# Antibody Fv design against Corallincola 3-hydroxyacyl-ACP dehydratase

Target, 3-hydroxyacyl-ACP dehydratase from Corallincola: MELPTVSDVITSEASVTLQMTIDDALPYFKGHFPNAPILPGVALLNWAEHFAKQYFILNAVFKGVDNLKFQQVVKPCSLLNLSLSYNQEKQSVQFEYTSPEHKHASGRILFTS

Starting Fv, with heavy (HC) and light (LC) chains each numbered sequentially: VH: QVQLVQSGAEVKKPGSSVKVSCKASGGTFSNDLISWVRQAPGQGLEWMGWILTSNGRTNYAQKFQGRVIITADESSNTAYMELNSLKSEDTAVYYCAKYKILRAKKSNLILALYLDIWGQGTMVTVSS VL: DIVLTQTPLSLPVSLGDQASISCRSSQSVLPNDPIQSIHWYLQKPGQSPKLLIYKVSNRASGVPDRFSGSGSGTDFTLKISRVEAEDLGVYFCSQLGHSHSTTFGAGTKLELK

Computed backbone of the complex, before any changes:
Amino acid sequence: MELPTVSDVITSEASVTLQMTIDDALPYFKGHFPNAPILPGVALLNWAEHFAKQYFILNAVFKGVDNLKFQQVVKPCSLLNLSLSYNQEKQSVQFEYTSPEHKHASGRILFTS
Amino acid sequence: QVQLVQSGAEVKKPGSSVKVSCKASGGTFSNDLISWVRQAPGQGLEWMGWILTSNGRTNYAQKFQGRVIITADESSNTAYMELNSLKSEDTAVYYCAKYKILRAKKSNLILALYLDIWGQGTMVTVSS
Amino acid sequence: DIVLTQTPLSLPVSLGDQASISCRSSQSVLPNDPIQSIHWYLQKPGQSPKLLIYKVSNRASGVPDRFSGSGSGTDFTLKISRVEAEDLGVYFCSQLGHSHSTTFGAGTKLELK
Repeated sequence: MELPTVSDVITSEASVTLQMTIDDALPYFKGHFPNAPILPGVALLNWAEHFAKQYFILNAVFKGVDNLKFQQVVKPCSLLNLSLSYNQEKQSVQFEYTSPEHKHASGRILFTS
Repeated sequence: QVQLVQSGAEVKKPGSSVKVSCKASGGTFSNDLISWVRQAPGQGLEWMGWILTSNGRTNYAQKFQGRVIITADESSNTAYMELNSLKSEDTAVYYCAKYKILRAKKSNLILALYLDIWGQGTMVTVSS
Repeated sequence: DIVLTQTPLSLPVSLGDQASISCRSSQSVLPNDPIQSIHWYLQKPGQSPKLLIYKVSNRASGVPDRFSGSGSGTDFTLKISRVEAEDLGVYFCSQLGHSHSTTFGAGTKLELK
């Protein structure tokens, strides 16, 4: 799994926001004829899980995901925000991908002990 | 403000074990992240591991994996570090220290930052 | 694993001198990242370490303004504008890794000439 470049991290009371650059050199964007540089939804999910484990001490094995929504596709861009917030009652991490003009994806990562 | 009070100095023989205690005073351990750090005479600081006091989850430095056991007892507000198979190079001052953390209320969410509060240290001397 | 390299290991000074201590990390520190940030501790003779600077440049409570921290990427500096006798001791830089482990530099002993 190739990861995006993270340029800044912003924290609040129970959330972490990663500011990322989505480089067109990422392997997800290789194409032949019609060049359709769209980031796969599975990459967005895997990135959210990876970063959640880096910033939160989770007593958890990945169980699954729910409330998964993909709205605007993600293309190479200079700024994509990943917001991660913990829901203690659900033992879950809510994620949301946004850019200045769009909401791109959201979901809830479920963990089990 | 919580203070960390450690057990007294110990003299041990090679091959034995030591168990150092770290008690919270002026507060309690409640979903806290407690670290152990040692310092051999004239040497630098060496992180050994931490424990999350709410559920006993530990994280050990690779160098100490298999020899160190960190535990906590919330009912007595005390954390413990046990080091087994002692060698002369384990002669050091052993500190407990508490991370400054960001947390959602009573949850497993912990965002660890830096070591805020340090115990006074416990000298452990390993000699024949 | 993160490696922190401090230089110098010994820094002889006269009272009133400016002092400068370097900490180089094997992993880049993102701006405003509260987890993978550089912190500084002072250990005075016979005492426990005490937090001096957190998150690169923020002075801990009670730390005089003659102490300042700066840096970015992999290179960080602690400066003392005018050394006083109470400043003598060993300075350690520290970083928390994404594995949630803490690393210390080897320390810099600030001592009188």

All structures and binding outcomes here are computed predictions, and none has been checked by experiment.

## Light-chain loops at target Gln54 and Tyr55

The bottom line on HC Lys106Asn with LC Asp33Tyr is much poorer predicted binding than the starting design. LC Asp33, in CDR-L1, hydrogen-bonds to target Tyr55 and rests against it, while HC Lys106, in CDR-H3, has no lasting contact. The candidate cannot be placed reliably on the target. Losing the aspartate is the likelier cause, though the pair does not isolate it.

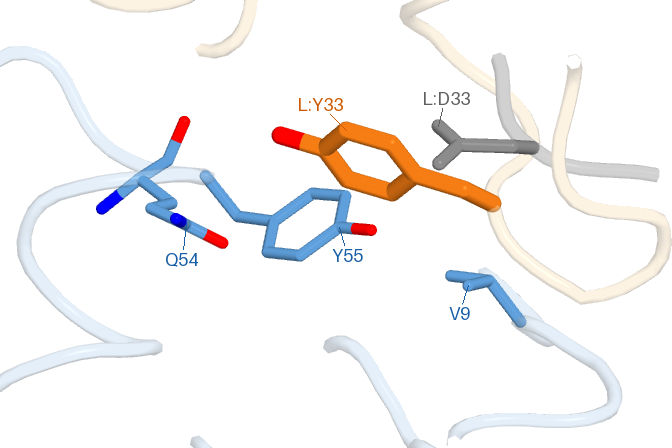
LC Asp33Tyr is overlaid on the earlier pose near target Val9, Gln54 and Tyr55, with the old side chain gray, the new one orange and target residues blue. The close-ups each come from a single predicted structure, whose polar contacts are dashed; the text counts only contacts that most of the models share.

With LC His100Tyr, the binder is predicted to underperform the current lead, still the starting design. This CDR-L3 histidine hydrogen-bonds to the backbone of target Gln54 and leans on target Ile57. Tyrosine leaves the binding mode uncertain, perhaps because its longer side chain cannot put a polar group in the same spot.

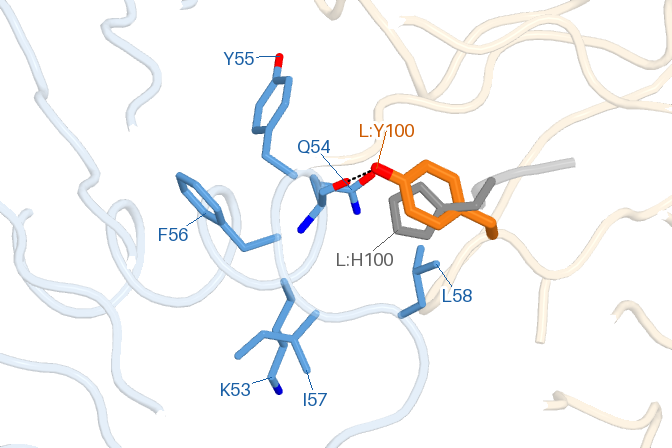
LC His100Tyr is shown beside target Lys53 through Leu58.

## CDR-H3 near target Glu13

Under HC Arg103Tyr and HC Ala104Ser, the interface is expected to become much stronger. HC Arg103 has no stable partner, whereas the tyrosine grazes target Leu58. HC Ala104 only brushes target Ala14, whereas serine, with its added hydroxyl, hydrogen-bonds to the backbone of target Glu13.

The binder also shifts, bringing HC Leu52, Ile101 and Ser107 against target Asn59, Leu58 and Ala14, respectively. It gives up packing by HC Leu111 on target Tyr55 and by LC His100 on target Ile57, along with the bond from LC His98 to target Gln54. The gain may reflect this broader reseating and cannot be assigned to either change. Both enter the current lead.

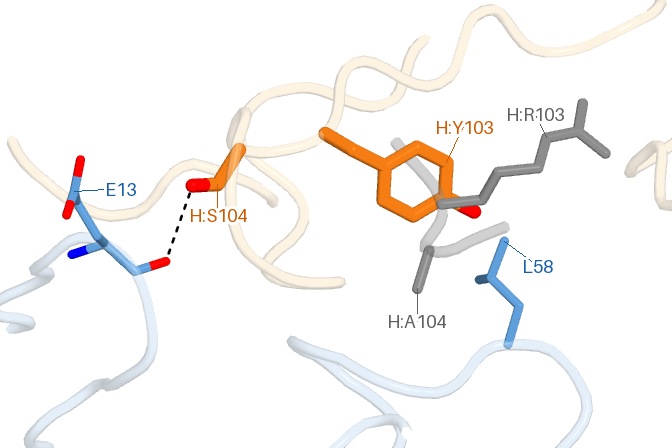
HC Arg103Tyr and Ala104Ser appear with target Glu13 and Leu58, the old binder overlaid on the new pose.

## CDR-L1 at target Val9 and Tyr55

For LC Asn32Asp with LC Asp33Lys, the predicted result is much poorer binding. LC Asn32 only skims target Val9 and Thr11, but LC Asp33 sits against target Val9 and Tyr55 and hydrogen-bonds to the latter. No dependable pose emerges. Lysine is longer, positive and unable to accept a hydrogen bond, so it plausibly suits this site badly.

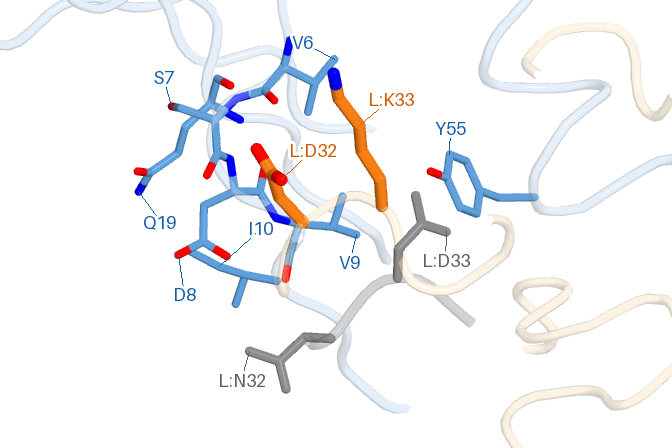
LC Asn32Asp and Asp33Lys are overlaid on the earlier pose near target Val6 through Ile10 and Tyr55.

Assessed alone, LC Asp33Val falls far short of the current lead in predicted binding. Valine is compact and could in principle pack against target Val9 and Tyr55, yet the model finds no convincing arrangement. This suggests that the site needs aspartate's polar chemistry, probably for the bond to target Tyr55.

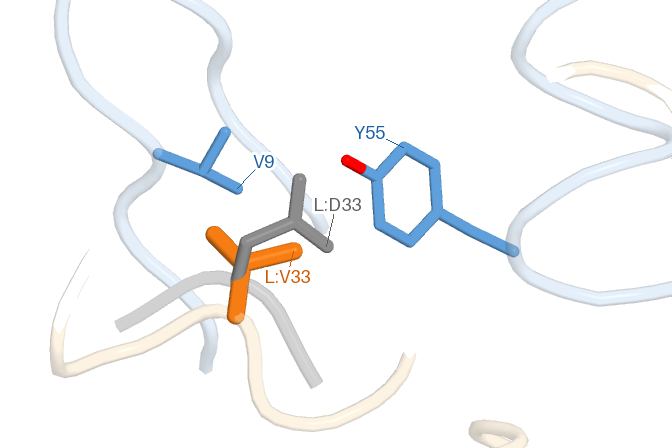
LC Asp33Val is shown with target Val9 and Tyr55.

## Loops flanking target Gln54 to Asn59

Under HC Arg57Trp and LC Gly97His, the modeled interface becomes much weaker. In CDR-H2, the arginine lightly touches target Asn59, Ala60 and Val61, while tryptophan lies against target Ile57, Leu58, Asn59 and Gln91. However, the backbone hydrogen bond from LC Gly97 to target Gln54 disappears, the histidine finds no steady partner, and HC Ile101 and Ile110 lose their packing on target Leu58. The new aromatic contacts apparently cannot offset these losses.

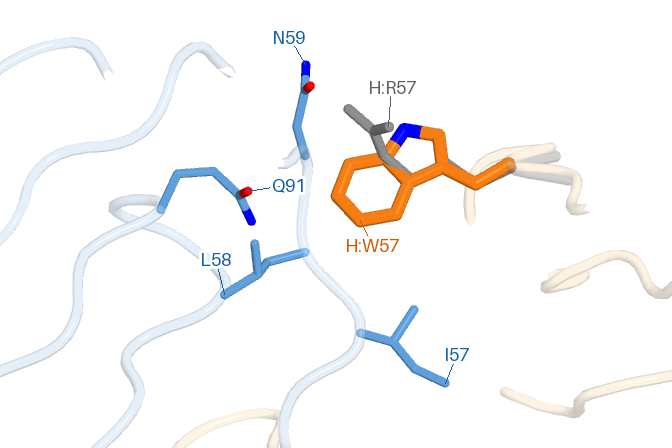
HC Arg57Trp appears with target Ile57, Leu58, Asn59 and Gln91, the old binder overlaid on the new pose.

The bottom line on LC Ile35Val is improved predicted binding. Isoleucine contacts target Gln54 and Tyr55, while valine, one carbon smaller, keeps only the tyrosine contact. It may fit more comfortably against this helix, although the contacts alone do not explain the gain. The change joins the current lead.

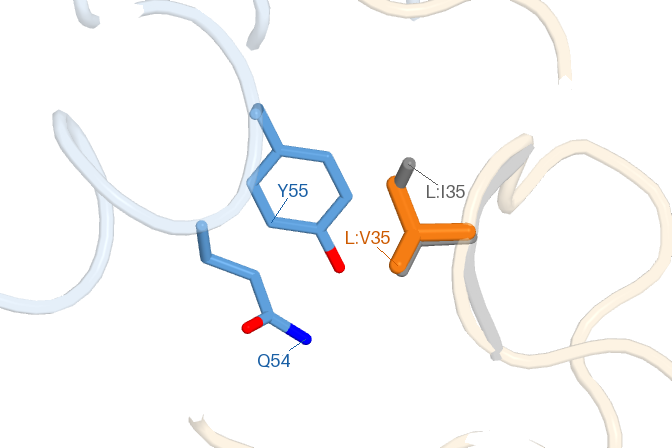
LC Ile35Val is shown with target Gln54 and Tyr55.

## CDR-H3 and CDR-L1 along the target's N-terminal strands and Tyr55

The candidate with HC Ile110Asp and LC Leu30Ile is predicted to underperform the current lead by a wide margin. HC Ile110 packs against target Tyr55 and shares a backbone hydrogen bond with it, and LC Leu30 lies along target Val6, Ser7 and Asp8. The altered binder has no trustworthy placement. Burying a charge could be responsible, as could moving the leucine's branch closer to the backbone.

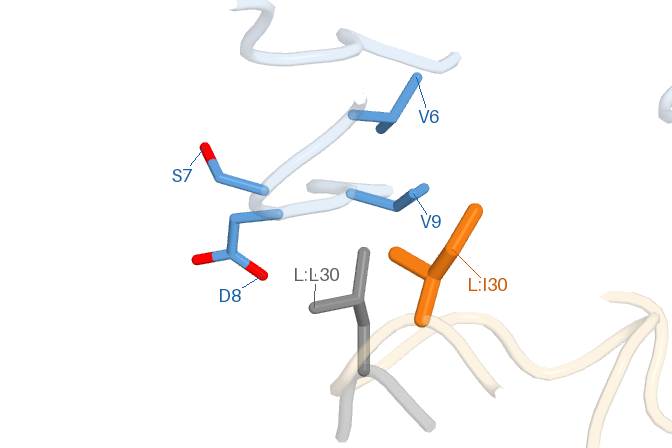
LC Leu30Ile is shown beside target Val6 through Val9.

Under HC Ser107Ile and HC Leu109Tyr, the interface is expected to weaken. The serine hydrogen-bonds to the backbone of target Glu13 and contacts target Ala14, whereas isoleucine hardly reaches the glutamate. The leucine rests on target Tyr55 and Phe56, while its replacement contacts target Thr11, Val16 and Phe56 and bonds to the threonine. HC Ser104 also loses its bond to target Glu13, and LC Pro34 its packing on target Thr11, suggesting that the added bulk displaces neighbors.

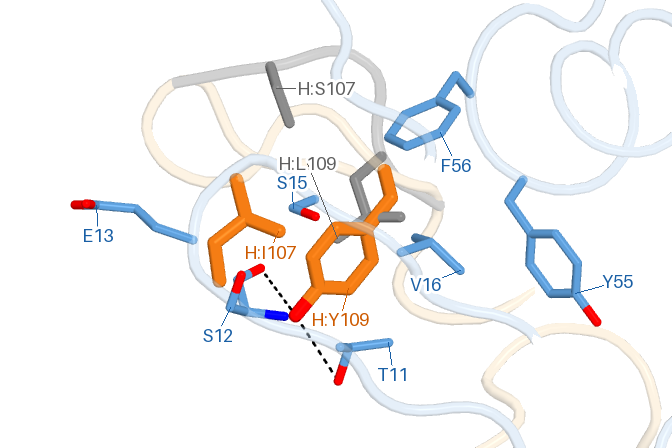
HC Ser107Ile and Leu109Tyr are shown near target Thr11, Glu13, Val16, Tyr55 and Phe56.

## CDR-L1 at target Gln54 and CDR-H1 at target Asn59

For LC Gln36Tyr, the prediction is much poorer binding. Glutamine just brushes target Gln54 and Tyr55, while tyrosine packs against both and hydrogen-bonds to target His50 and Gln54. LC Leu30 gains contact with target Val9 and LC Val35 with target Gln54, but LC His98 no longer packs against target Phe51. That loss may matter, though the otherwise richer contacts do not explain so large a drop.

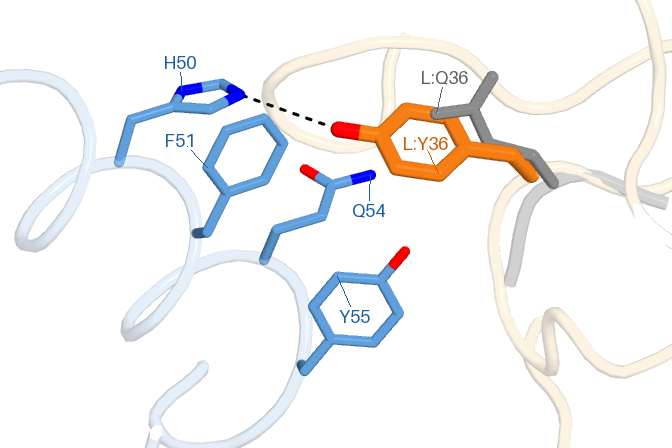
LC Gln36Tyr is shown with target His50, Phe51, Gln54 and Tyr55.

Assessed together, HC Asn31Tyr and LC Gln36Met give a binder predicted to outperform the current lead. At HC position 31, packing against target Asn59 dwindles to a light touch, while the methionine settles against target Gln54. HC Asn108 trades its bond to target Tyr86 for packing on target Ile57 and a bond to that residue's backbone, and HC Ser104 loses its bond to target Glu13. Flexible methionine may fit where a rigid ring does not, but neither change is tested alone. Both are carried forward.

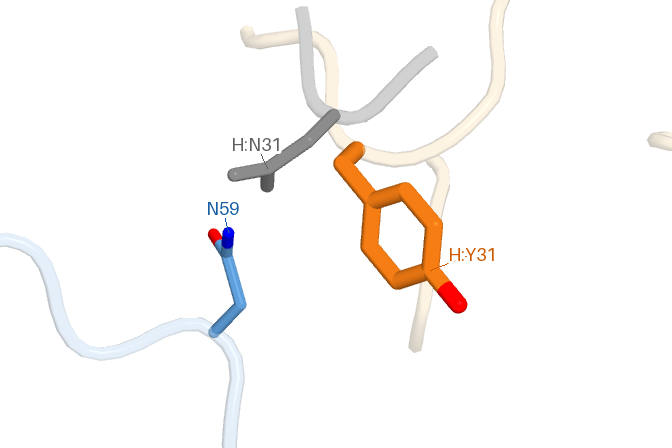
HC Asn31Tyr is shown with target Asn59.

## Both chains around target Lys53 to Ile57

Under HC Asn108Gly and LC Val35Tyr, the computed interface becomes much weaker. The asparagine bonds to the backbone of target Ile57 through both its main chain and side chain, whereas glycine merely grazes target Tyr86 and Gln88. The new tyrosine keeps valine's contact with target Tyr55 and adds a bond to its backbone. The pose shifts, and HC Ile101 and Tyr103 leave target Ile57. New contacts, including a bond from HC Arg57 to the backbone of target Leu58, seem a poor substitute.

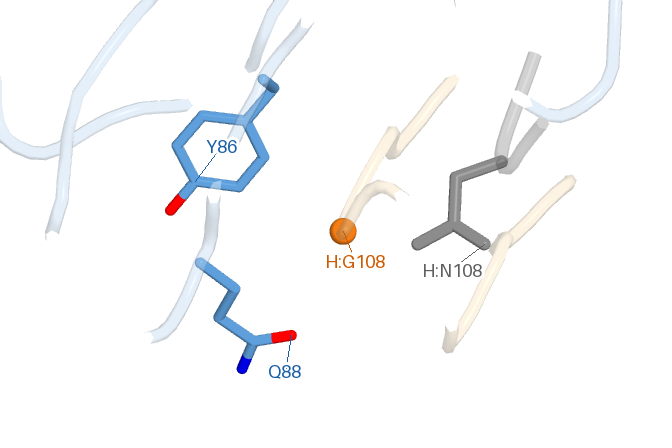
HC Asn108Gly appears with target Tyr86 and Gln88, the old binder overlaid on the new pose.

The bottom line on HC Arg57Glu with LC Asn32Tyr is much poorer predicted binding. HC Arg57 sits near the like-charged target Lys53, so glutamate might relieve repulsion, and LC Asn32 only skims target Val9 and Thr11. Yet neither replacement holds a contact. The binder moves, and HC Asn108 loses its bonds to target Ile57 while HC Ile101 loses its packing there, which probably accounts for the decline.

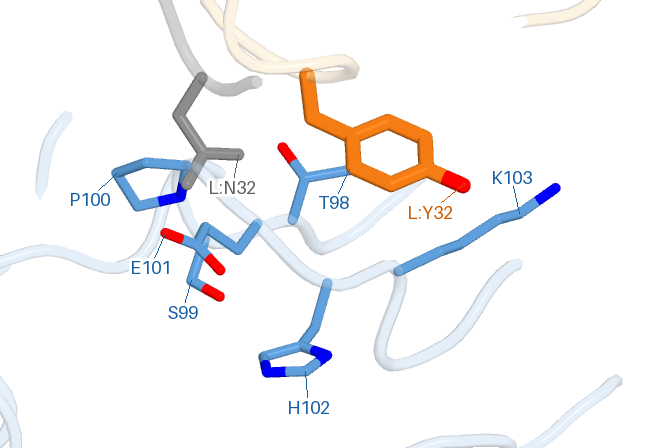
LC Asn32Tyr appears with target Thr98 through Lys103, the old binder overlaid on the new pose.

With HC Leu109Gly and LC Gly97Lys, the binder is expected to fall far behind the current lead. The leucine covers target Thr11, Tyr55 and Phe56, and the backbone of LC Gly97 bonds to target Gln54. No reliable complex is modeled. Removing the hydrophobic side chain, crowding the glycine site, or both could be at fault.

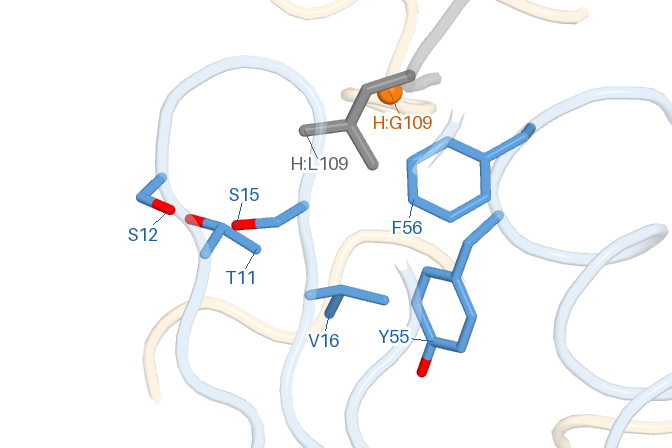
HC Leu109Gly is shown near target Thr11, Val16, Tyr55 and Phe56.

## The whole interface

The best design carries HC Asn31Tyr, Arg103Tyr and Ala104Ser with LC Ile35Val and Gln36Met. Its interface is confidently modeled, and its predicted binding is far better than the starting design's.

Final sequence: VH: QVQLVQSGAEVKKPGSSVKVSCKASGGTFSYDLISWVRQAPGQGLEWMGWILTSNGRTNYAQKFQGRVIITADESSNTAYMELNSLKSEDTAVYYCAKYKILYSKKSNLILALYLDIWGQGTMVTVSS VL: DIVLTQTPLSLPVSLGDQASISCRSSQSVLPNDPVMSIHWYLQKPGQSPKLLIYKVSNRASGVPDRFSGSGSGTDFTLKISRVEAEDLGVYFCSQLGHSHSTTFGAGTKLELK

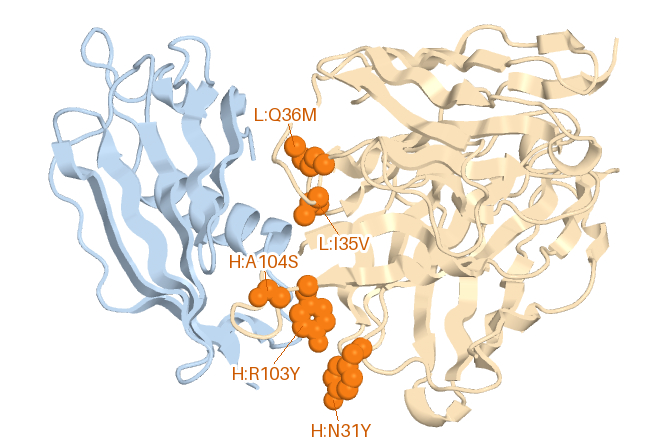
The final complex shows the target in pale blue, the binder in pale orange and side chains that differ from the start as orange spheres.

The predictions favor a binder that grips target Gln54 through Ile57 with both chains. In CDR-H3, that means an amide at HC 108 to bond with the backbone of target Ile57, HC Ile101 and Tyr103 packed around that residue, and hydrophobic side chains at HC 109 and 110 against target Tyr55 and Phe56. Small polar residues appear to suit HC 104 and 107.

On the light chain, they favor aspartate at LC 33 and compact valine at LC 35 beside target Tyr55, with LC Met36, Gly97 and His100 engaging target Gln54. LC Leu30 extends the contact to target Val6 through Asp8, and LC His98 to target His50 and Phe51.

They disfavor replacing LC Asp33 and placing tyrosine at LC 36 or 100. Paired changes also argue, less directly, against bulk at LC 97, replacing HC Arg57, and glycine or charge within HC 108 to 110. Extra contacts from a large aromatic residue are not by themselves a sign of better predicted binding.